The target was the BTB domain of human KCTD7 (BTB/POZ domain-containing protein 7).

Target sequence: EVVPLNIGGAHFTTRLSTLRCYEDTMLAAMFSGRHYIPTDSEGRYFIDRDGTHFGDVLNFLRSGDLPPRERVRAVYKEAQYYAIGPLLEQLENMQPLKG

Starting nanobody, numbered sequentially rather than by an antibody scheme: EVQLLESGGGEVQPGGSLRLSCAASGFTFDESFMSWYRQAPGKQREWVSTITYGGTTYYAESVKGRFTISRDNAKNTLYLQMSSLRAEDTAVYYCAKLSLERTPGSGRDSLEDYWGQGTLVTVKP

The predicted pose of the binder on its target:
Amino acid sequence: EVVPLNIGGAHFTTRLSTLRCYEDTMLAAMFSGRHYIPTDSEGRYFIDRDGTHFGDVLNFLRSGDLPPRERVRAVYKEAQYYAIGPLLEQLENMQPLKG
Amino acid sequence: EVQLLESGGGEVQPGGSLRLSCAASGFTFDESFMSWYRQAPGKQREWVSTITYGGTTYYAESVKGRFTISRDNAKNTLYLQMSSLRAEDTAVYYCAKLSLERTPGSGRDSLEDYWGQGTLVTVKP
Repeated sequence: EVVPLNIGGAHFTTRLSTLRCYEDTMLAAMFSGRHYIPTDSEGRYFIDRDGTHFGDVLNFLRSGDLPPRERVRAVYKEAQYYAIGPLLEQLENMQPLKG
Repeated sequence: EVQLLESGGGEVQPGGSLRLSCAASGFTFDESFMSWYRQAPGKQREWVSTITYGGTTYYAESVKGRFTISRDNAKNTLYLQMSSLRAEDTAVYYCAKLSLERTPGSGRDSLEDYWGQGTLVTVKP
């Protein structure tokens, strides 16, 4: 259940259970077995998004870890795209997003 | 082909309400995550709201409690009910399809994002 990923040219490897740990997210839907995900020439599942901060998204899914302040806005943009509600909530309570 | 057509924009007084609609075709609407984005003049496009195919809704902090996203899968239509409108809500609002294509071999990536042409909402001072 190891999933090789290519997020806009950034490569990641994680468990399927990590990608699906929250059921009502875009990532859980992508890897539900009900959708086609194209692969790159090396067989990695390809998502055409900026992968620079995808590692922070994965770390949240793995253990609840949050990014440092300087990456909060960038990770928030990806959390919006992937519809990761728990991550959105946590980031909204962090600077610079918290009013 | 994927088509998204927004409507319902217009001019409204502060505190007023509008309902935006997005007619969708060319994909399996009820298996798609749908979103609203907006872009004010001179600003970056910003996320407003998402509804999942399971019916769960998420909102940007700036619109929570004032906007309601919904979908009618029988009519392939996405809605944004906006209330308590403020001057800062003035923007072009875009319907977006940000979900997977279910049918392999269609000649399209399942992760392609599609955007409507937008509908203008103007909240008068």

All structures and outcomes reported here were predicted by a model, and none was measured experimentally.

## Round 1

The first mutations were F33N in CDR1 and Y53R and G54Y in CDR2. Binder Phe33 had rested on target Asp24, Thr25, Met26, Ala29 and Ala83, Tyr53 on Ala29, and Gly54 lightly on Asp24. Predicted binding was far weaker than for the starting design, which was retained. No reliable pose emerged, possibly because a small, polar asparagine could not cover the patch beneath the phenyl ring.

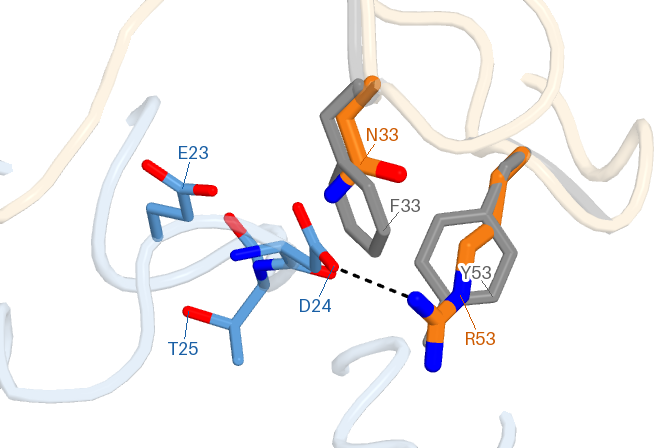
F33N and Y53R on superposed binders, with old side chains gray, new ones orange, and target Glu23, Asp24 and Thr25 blue. Here and below, any dashes link polar atoms that lie close in one sampled model; the discussion ignores those that don't recur across predictions.

## Round 2

T52K and Y58V in CDR2 accompanied L111W in CDR3. Binder Thr52 had hydrogen-bonded to target Asp24; Tyr58 had covered Ala83, Gly85 and Leu88; and Leu111 had touched Met30 and Ile47. The set was computed to be unfavorable and was dropped. In a shifted pose, Lys52 bonded to the target's Asp24 backbone and Trp111 reached its Met26, Met30 and Tyr81. Val58 only grazed target Gly85, so lost aromatic packing may have outweighed these gains.

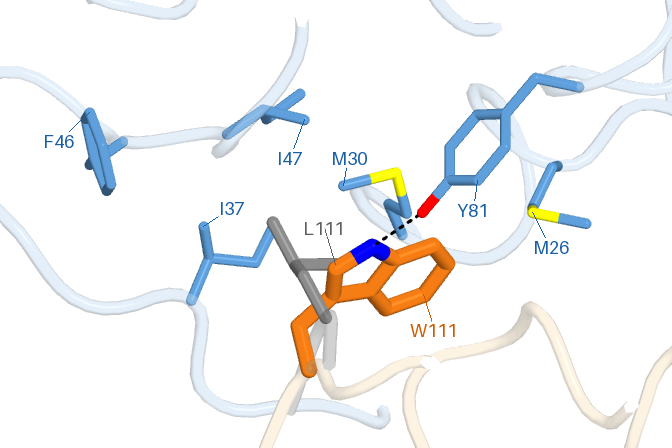
L111W with target Met26, Met30, Ile37, Phe46, Ile47 and Tyr81.

## Round 3

E31Y, F33Y and D113G altered binder Glu31, which had brushed target His35; Phe33, on the patch around target Met26; and Asp113, a hydrogen-bond partner of target Tyr81. By the model, this variant was far less likely to bind. It could not be placed with confidence, perhaps because glycine removed the carboxylate that tied CDR3 to the target.

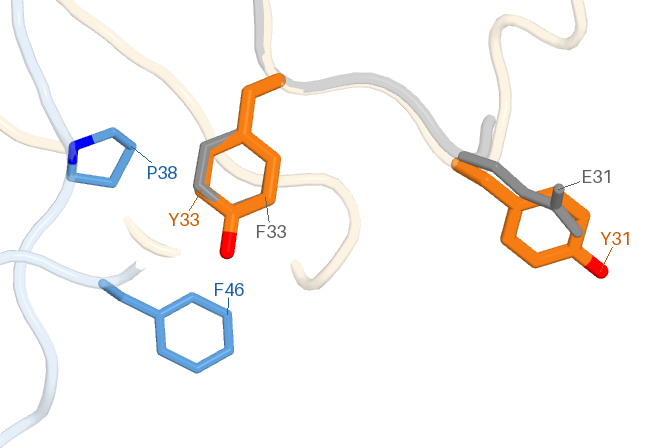
F33Y and E31Y on superposed binders, with target Pro38 and Phe46.

## Round 4

E31K, E101S and D113E came next. Binder Glu31 and Glu101 had both skimmed target His35, the latter also Tyr36, while Asp113 had bonded to target Tyr81. The mutations were predicted to diminish binding greatly. Without a dependable pose the cause was unclear, although a second setback involving Asp113 suggested that its length mattered as well as its charge.

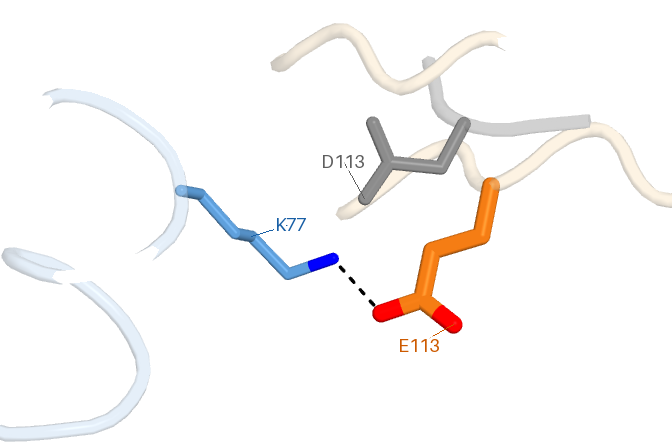
D113E on superposed binders, with target Lys77.

## Round 5

F33Y, T52A and E101Y changed the binder's ring over target Met26, its hydroxyl at target Asp24 and its glutamate near target His35. Predicted binding was essentially unchanged, and the starting design remained the running best. Tyr33 kept the ring's packing and bonded to the backbone of target Asp24 and Thr25, while Tyr101 lay against target Ala29, Met30 and His35. Ala52 lost its hydrogen bond, so gains and losses may have cancelled.

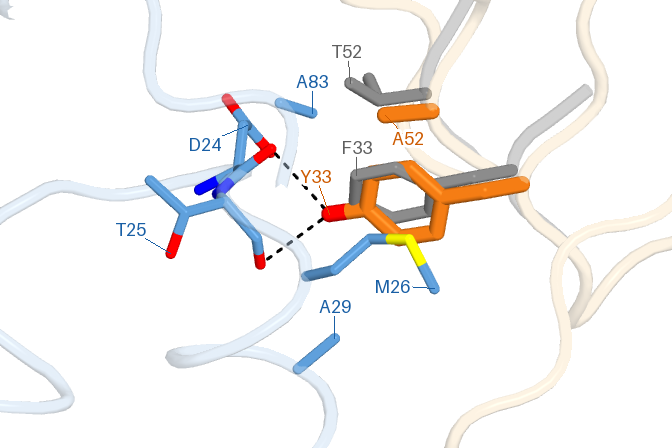
F33Y and T52A with target Asp24, Thr25, Met26, Ala29 and Ala83.

## Round 6

CDR3 received L100W, L111M and D113W. Binder Leu100 had contacted target Met30, His35 and Ile37; Leu111 had met Met30 and Ile47; and Asp113 had engaged Tyr81. The combination was computed to be highly unfavorable. The model found no convincing arrangement, plausibly because two tryptophans were too bulky for this part of the interface.

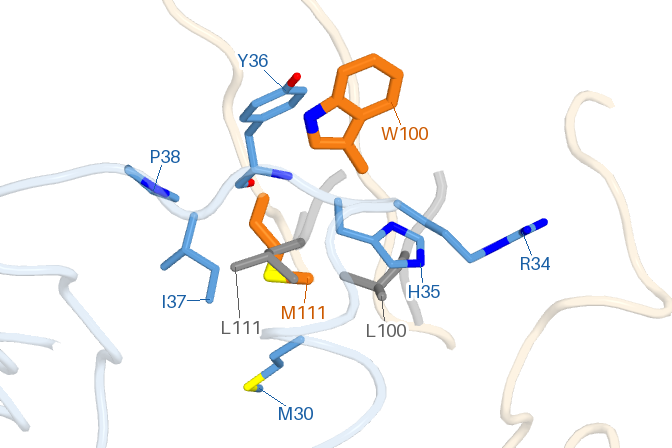
L111M and L100W on superposed binders, with target Met30 and Arg34 through Pro38.

## Round 7

T52N, L98V and L100F replaced binder residues that had touched target Asp24, Tyr81 and the Met30 patch, respectively. Predicted binding was much weaker. The pose was too uncertain to assign contacts, but since both leucine replacements stayed hydrophobic, side-chain shape may have mattered.

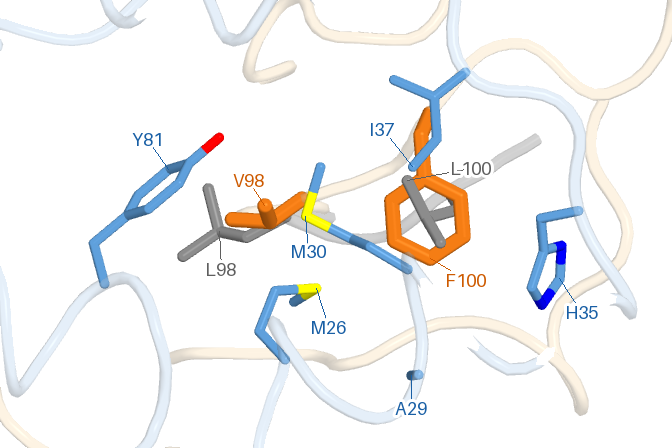
L100F and L98V with target Met26, Ala29, Met30, His35, Ile37 and Tyr81.

## Round 8

E31K was combined with Y53E and G54L. Binder Tyr53 had leaned on target Ala29, whereas Glu31 and Gly54 had scarcely reached target His35 and Asp24. The set was predicted to boost binding and became the running best. Glu53 formed a salt bridge with target Arg34, and Leu54 packed against target Asp24, while Lys31 stayed peripheral. Charge pairing and added contact surface in CDR2 probably contributed, although neither was isolated.

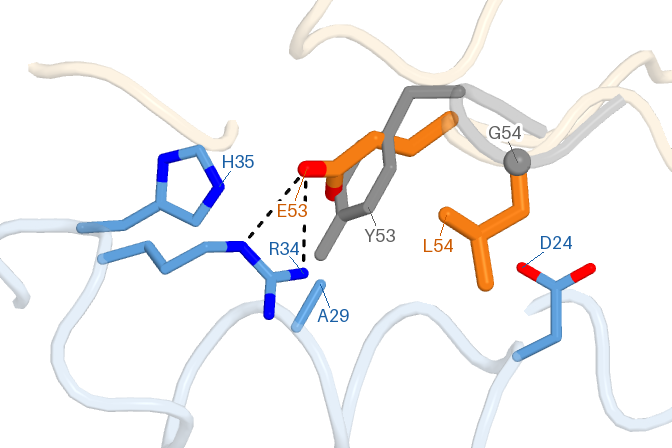
Y53E and G54L with target Asp24, Ala29, Arg34 and His35.

## Round 9

D30S, E53Y and S110P followed. Binder Glu53 had paired with target Arg34, while Asp30 and Ser110 had no persistent partners. The variant was far less likely to bind than the running best, by the model. Tyr53 hydrogen-bonded to target Arg34 and Pro110 met target Tyr36, but Leu100 left target Met30. Losing the salt bridge may have been costly, as may constraining CDR3 with proline.

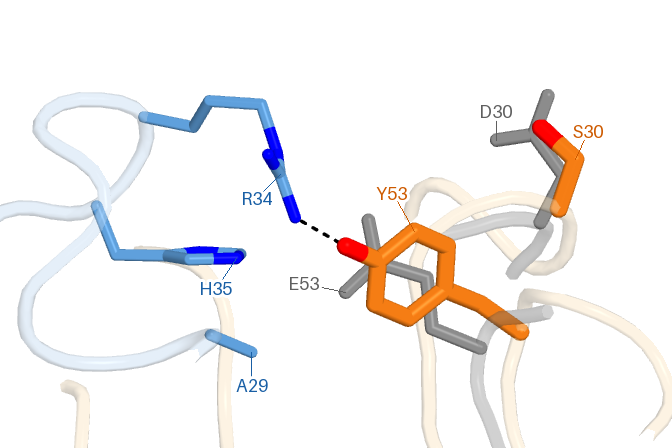
E53Y and D30S with target Ala29, Arg34 and His35.

## Round 10

The mutations were K31Y, F33Y and D109P. Binder Lys31 and Asp109 had grazed target His35 and Tyr36, respectively, and Phe33 had covered target Thr25, Met26, Ala29 and Ala83. Together they were predicted to diminish binding sharply, and no trustworthy pose resulted. Because Tyr33 had been accommodated in round 5, suspicion fell more on Tyr31 or the proline.

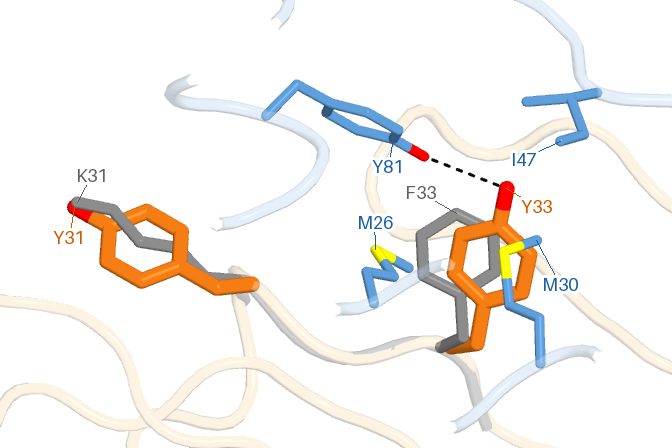
F33Y and K31Y on superposed binders, with target Met26, Met30, Ile47 and Tyr81.

## Round 11

S99G, S106G and R108Y all lay in CDR3. Binder Ser99 had lightly touched target Met26, Met30 and Tyr81, while Ser106 and Arg108 had no stable contacts. Predicted binding was stronger, and all three were carried forward. Tyr108 settled against target Tyr36, Ile37 and Pro38, a largely nonpolar stretch suited to an aromatic ring. The glycines added no contacts but may have helped the loop adjust.

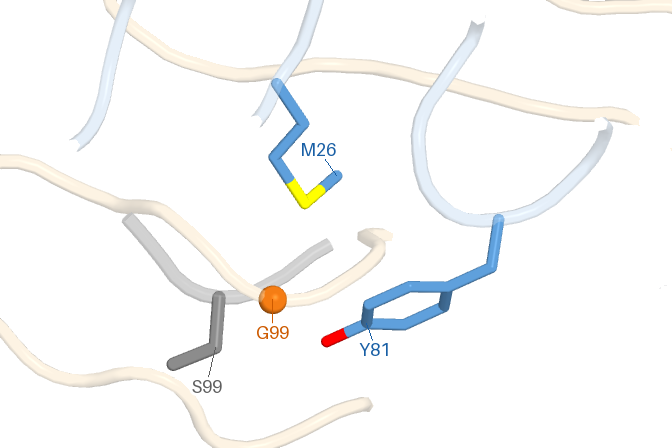
S99G with target Met26 and Tyr81.

## Round 12

D30S and S110P were tried with R102Q. Of the binder residues replaced, only Arg102 had held a steady contact, a hydrogen bond to the backbone of target Arg34. The set was computed to be unfavorable and was discarded. Gln102 traded that bond for packing against target Tyr36 and Pro38. The contacts did not clearly explain the result, although D30S and S110P had also featured in the setback of round 9.

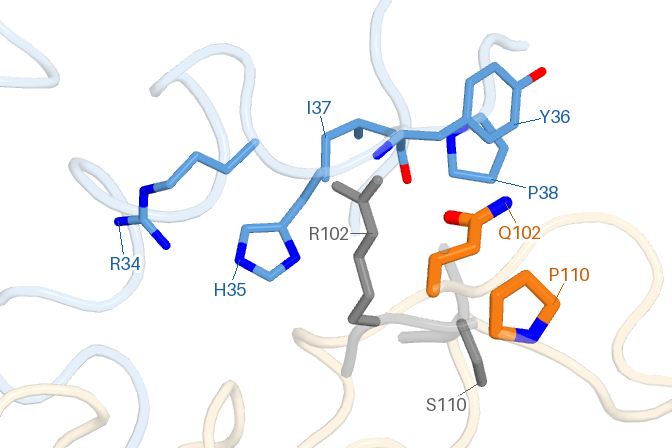
R102Q and S110P with target Arg34 through Pro38.

## Round 13

Y58Q, L100H and R102Y were introduced together. Binder Tyr58 had lain on target Gly85 and Leu88; Leu100 on Ala29, Met30 and His35; and Arg102 at the Arg34 backbone. By the model, binding became less likely. The nanobody shifted, with Gln58 and His100 bonding to the target backbone and Tyr102 reaching target Met26, Ala29 and His35. Binder Thr52 and Leu54 lost interactions with target Asp24, suggesting that the new contacts did not repay the disruption.

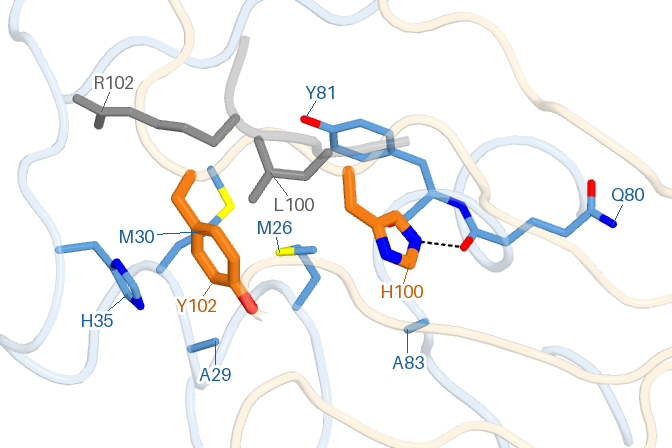
L100H and R102Y on superposed binders, with target Met26, Ala29, Met30, His35, Gln80 and Tyr81.

## Round 14

This round tested L98K, Y108F and D109S. Binder Leu98 had touched target Tyr81, Tyr108 had spanned Tyr36 through Pro38, and Asp109 had hydrogen-bonded to His35 and the Tyr36 backbone. Predicted binding was slightly weaker, so the running best stood. Lys98 bonded to the backbone of target Gln80 and Tyr81, perhaps partly offsetting losses nearby: Phe108 kept only target Tyr36, and Ser109 lacked the bond to target His35.

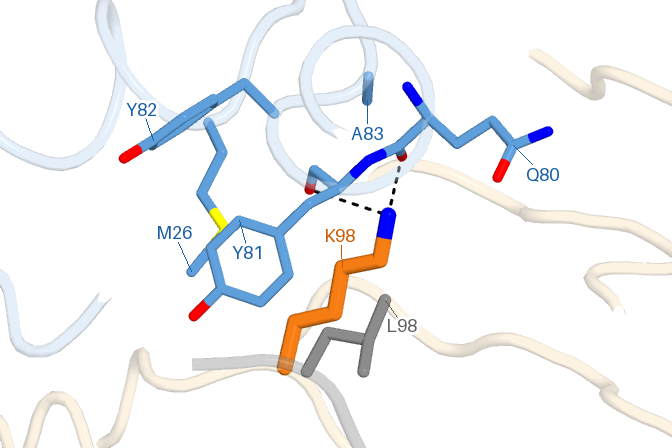
L98K with target Met26 and Gln80 through Ala83.

## Round 15

T50A, Y58H and D109A replaced binder Thr50, loosely near target Gln80 and Ala83; Tyr58, on target Gly85 and Leu88; and Asp109, bonded to target His35 and Tyr36. They were predicted to diminish binding and were not kept. His58 retained only target Leu88, and Ala109 kept a backbone bond but lost the side-chain ones. Reduced packing and fewer polar contacts could both have contributed.

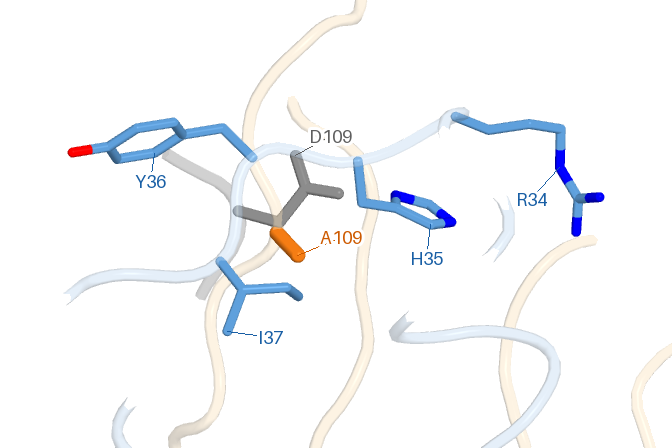
D109A with target Arg34 through Ile37.

## Round 16

E101S, R102Q and E112L made three charged CDR3 positions neutral. Binder Glu101 had brushed target His35, Arg102 had bonded to the target's Arg34 backbone, and Glu112 had no regular partner. The set was computed to be favorable and became the running best. Gln102 only skimmed target Arg34, and neither Ser101 nor Leu112 made a lasting contact. The contacts therefore did not explain the gain, which might have reflected loop conformation or charge.

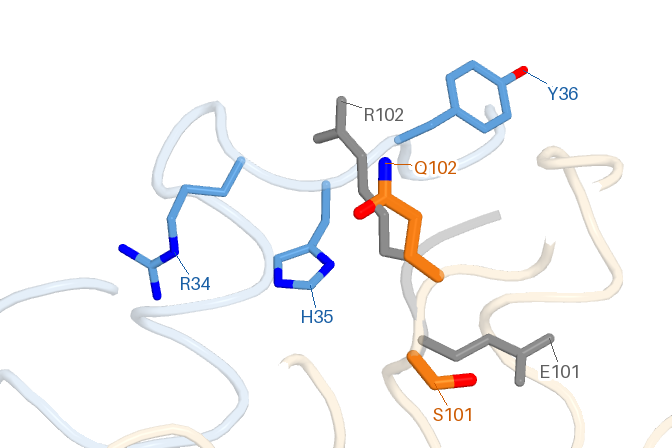
R102Q and E101S with target Arg34, His35 and Tyr36.

## Round 17

F33L, T52G and D113F altered the binder's ring over the target's Met26 patch and its hydrogen-bond partners for target Asp24 and Tyr81. Predicted binding was far weaker. Leu33 reached only target Met26, Gly52 hardly met target Asp24, and Phe113 had no steady partner. New bonds from the CDR2 backbone to target Asp24 apparently could not compensate.

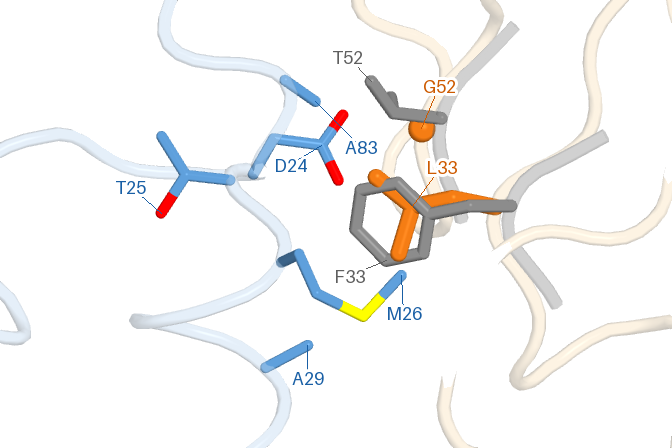
F33L and T52G with target Asp24, Thr25, Met26, Ala29 and Ala83.

## Round 18

F33L was combined with L54Y and Y58S. Binder Phe33 had covered the target's Met26 patch, Leu54 its Asp24, and Tyr58 its Ala83, Gly85 and Leu88. The model rated this variant much less likely to bind. No well-defined pose was found, possibly because two aromatic contacts around target Ala83 were removed at once.

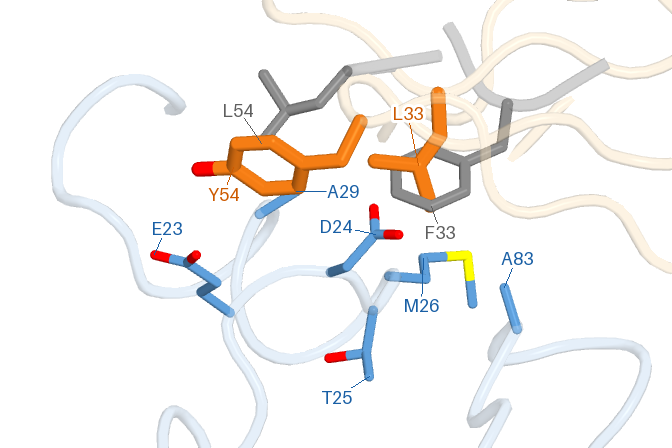
F33L and L54Y with target Glu23 through Met26, Ala29 and Ala83.

## Resulting design

The overall best came from round 16 and carried E31K, Y53E, G54L, S99G, E101S, R102Q, S106G, R108Y and E112L. Its predicted binding was far stronger than that of the starting design, and its interface was modelled with confidence.

Final sequence: EVQLLESGGGEVQPGGSLRLSCAASGFTFDKSFMSWYRQAPGKQREWVSTITELGTTYYAESVKGRFTISRDNAKNTLYLQMSSLRAEDTAVYYCAKLGLSQTPGGGYDSLLDYWGQGTLVTVKP

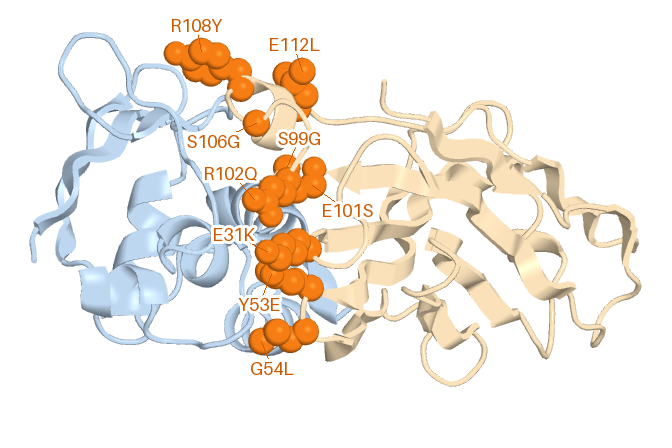
The whole final complex, with the target pale blue, the binder pale orange and side chains differing from the start as orange spheres.

Because mutations always came in groups, preferences at single positions remained inferences. The predictions favored a hydrophobic center, with an aromatic ring at binder position 33 over target Thr25, Met26, Ala29 and Ala83, and tyrosine at 58 over target Ala83, Gly85 and Leu88. Binder leucines at 98, 100 and 111 suited target Tyr81, the Met26 and Met30 patch, and Ile37 and Pro38, respectively. Binder Tyr108 and Trp47 extended the packing to target Pro38 and Gln80.

Around this center, the model favored matched polar groups: binder Thr52 and Thr56 at target Asp24, with Leu54 packed alongside, Glu53 at target Arg34 and His35, Asp113 at target Tyr81, and Lys64 at target Glu92. The predictions disfavored sets that removed the ring at binder position 33, replaced Tyr58, Leu100 or Asp113, or put proline at 109 or 110.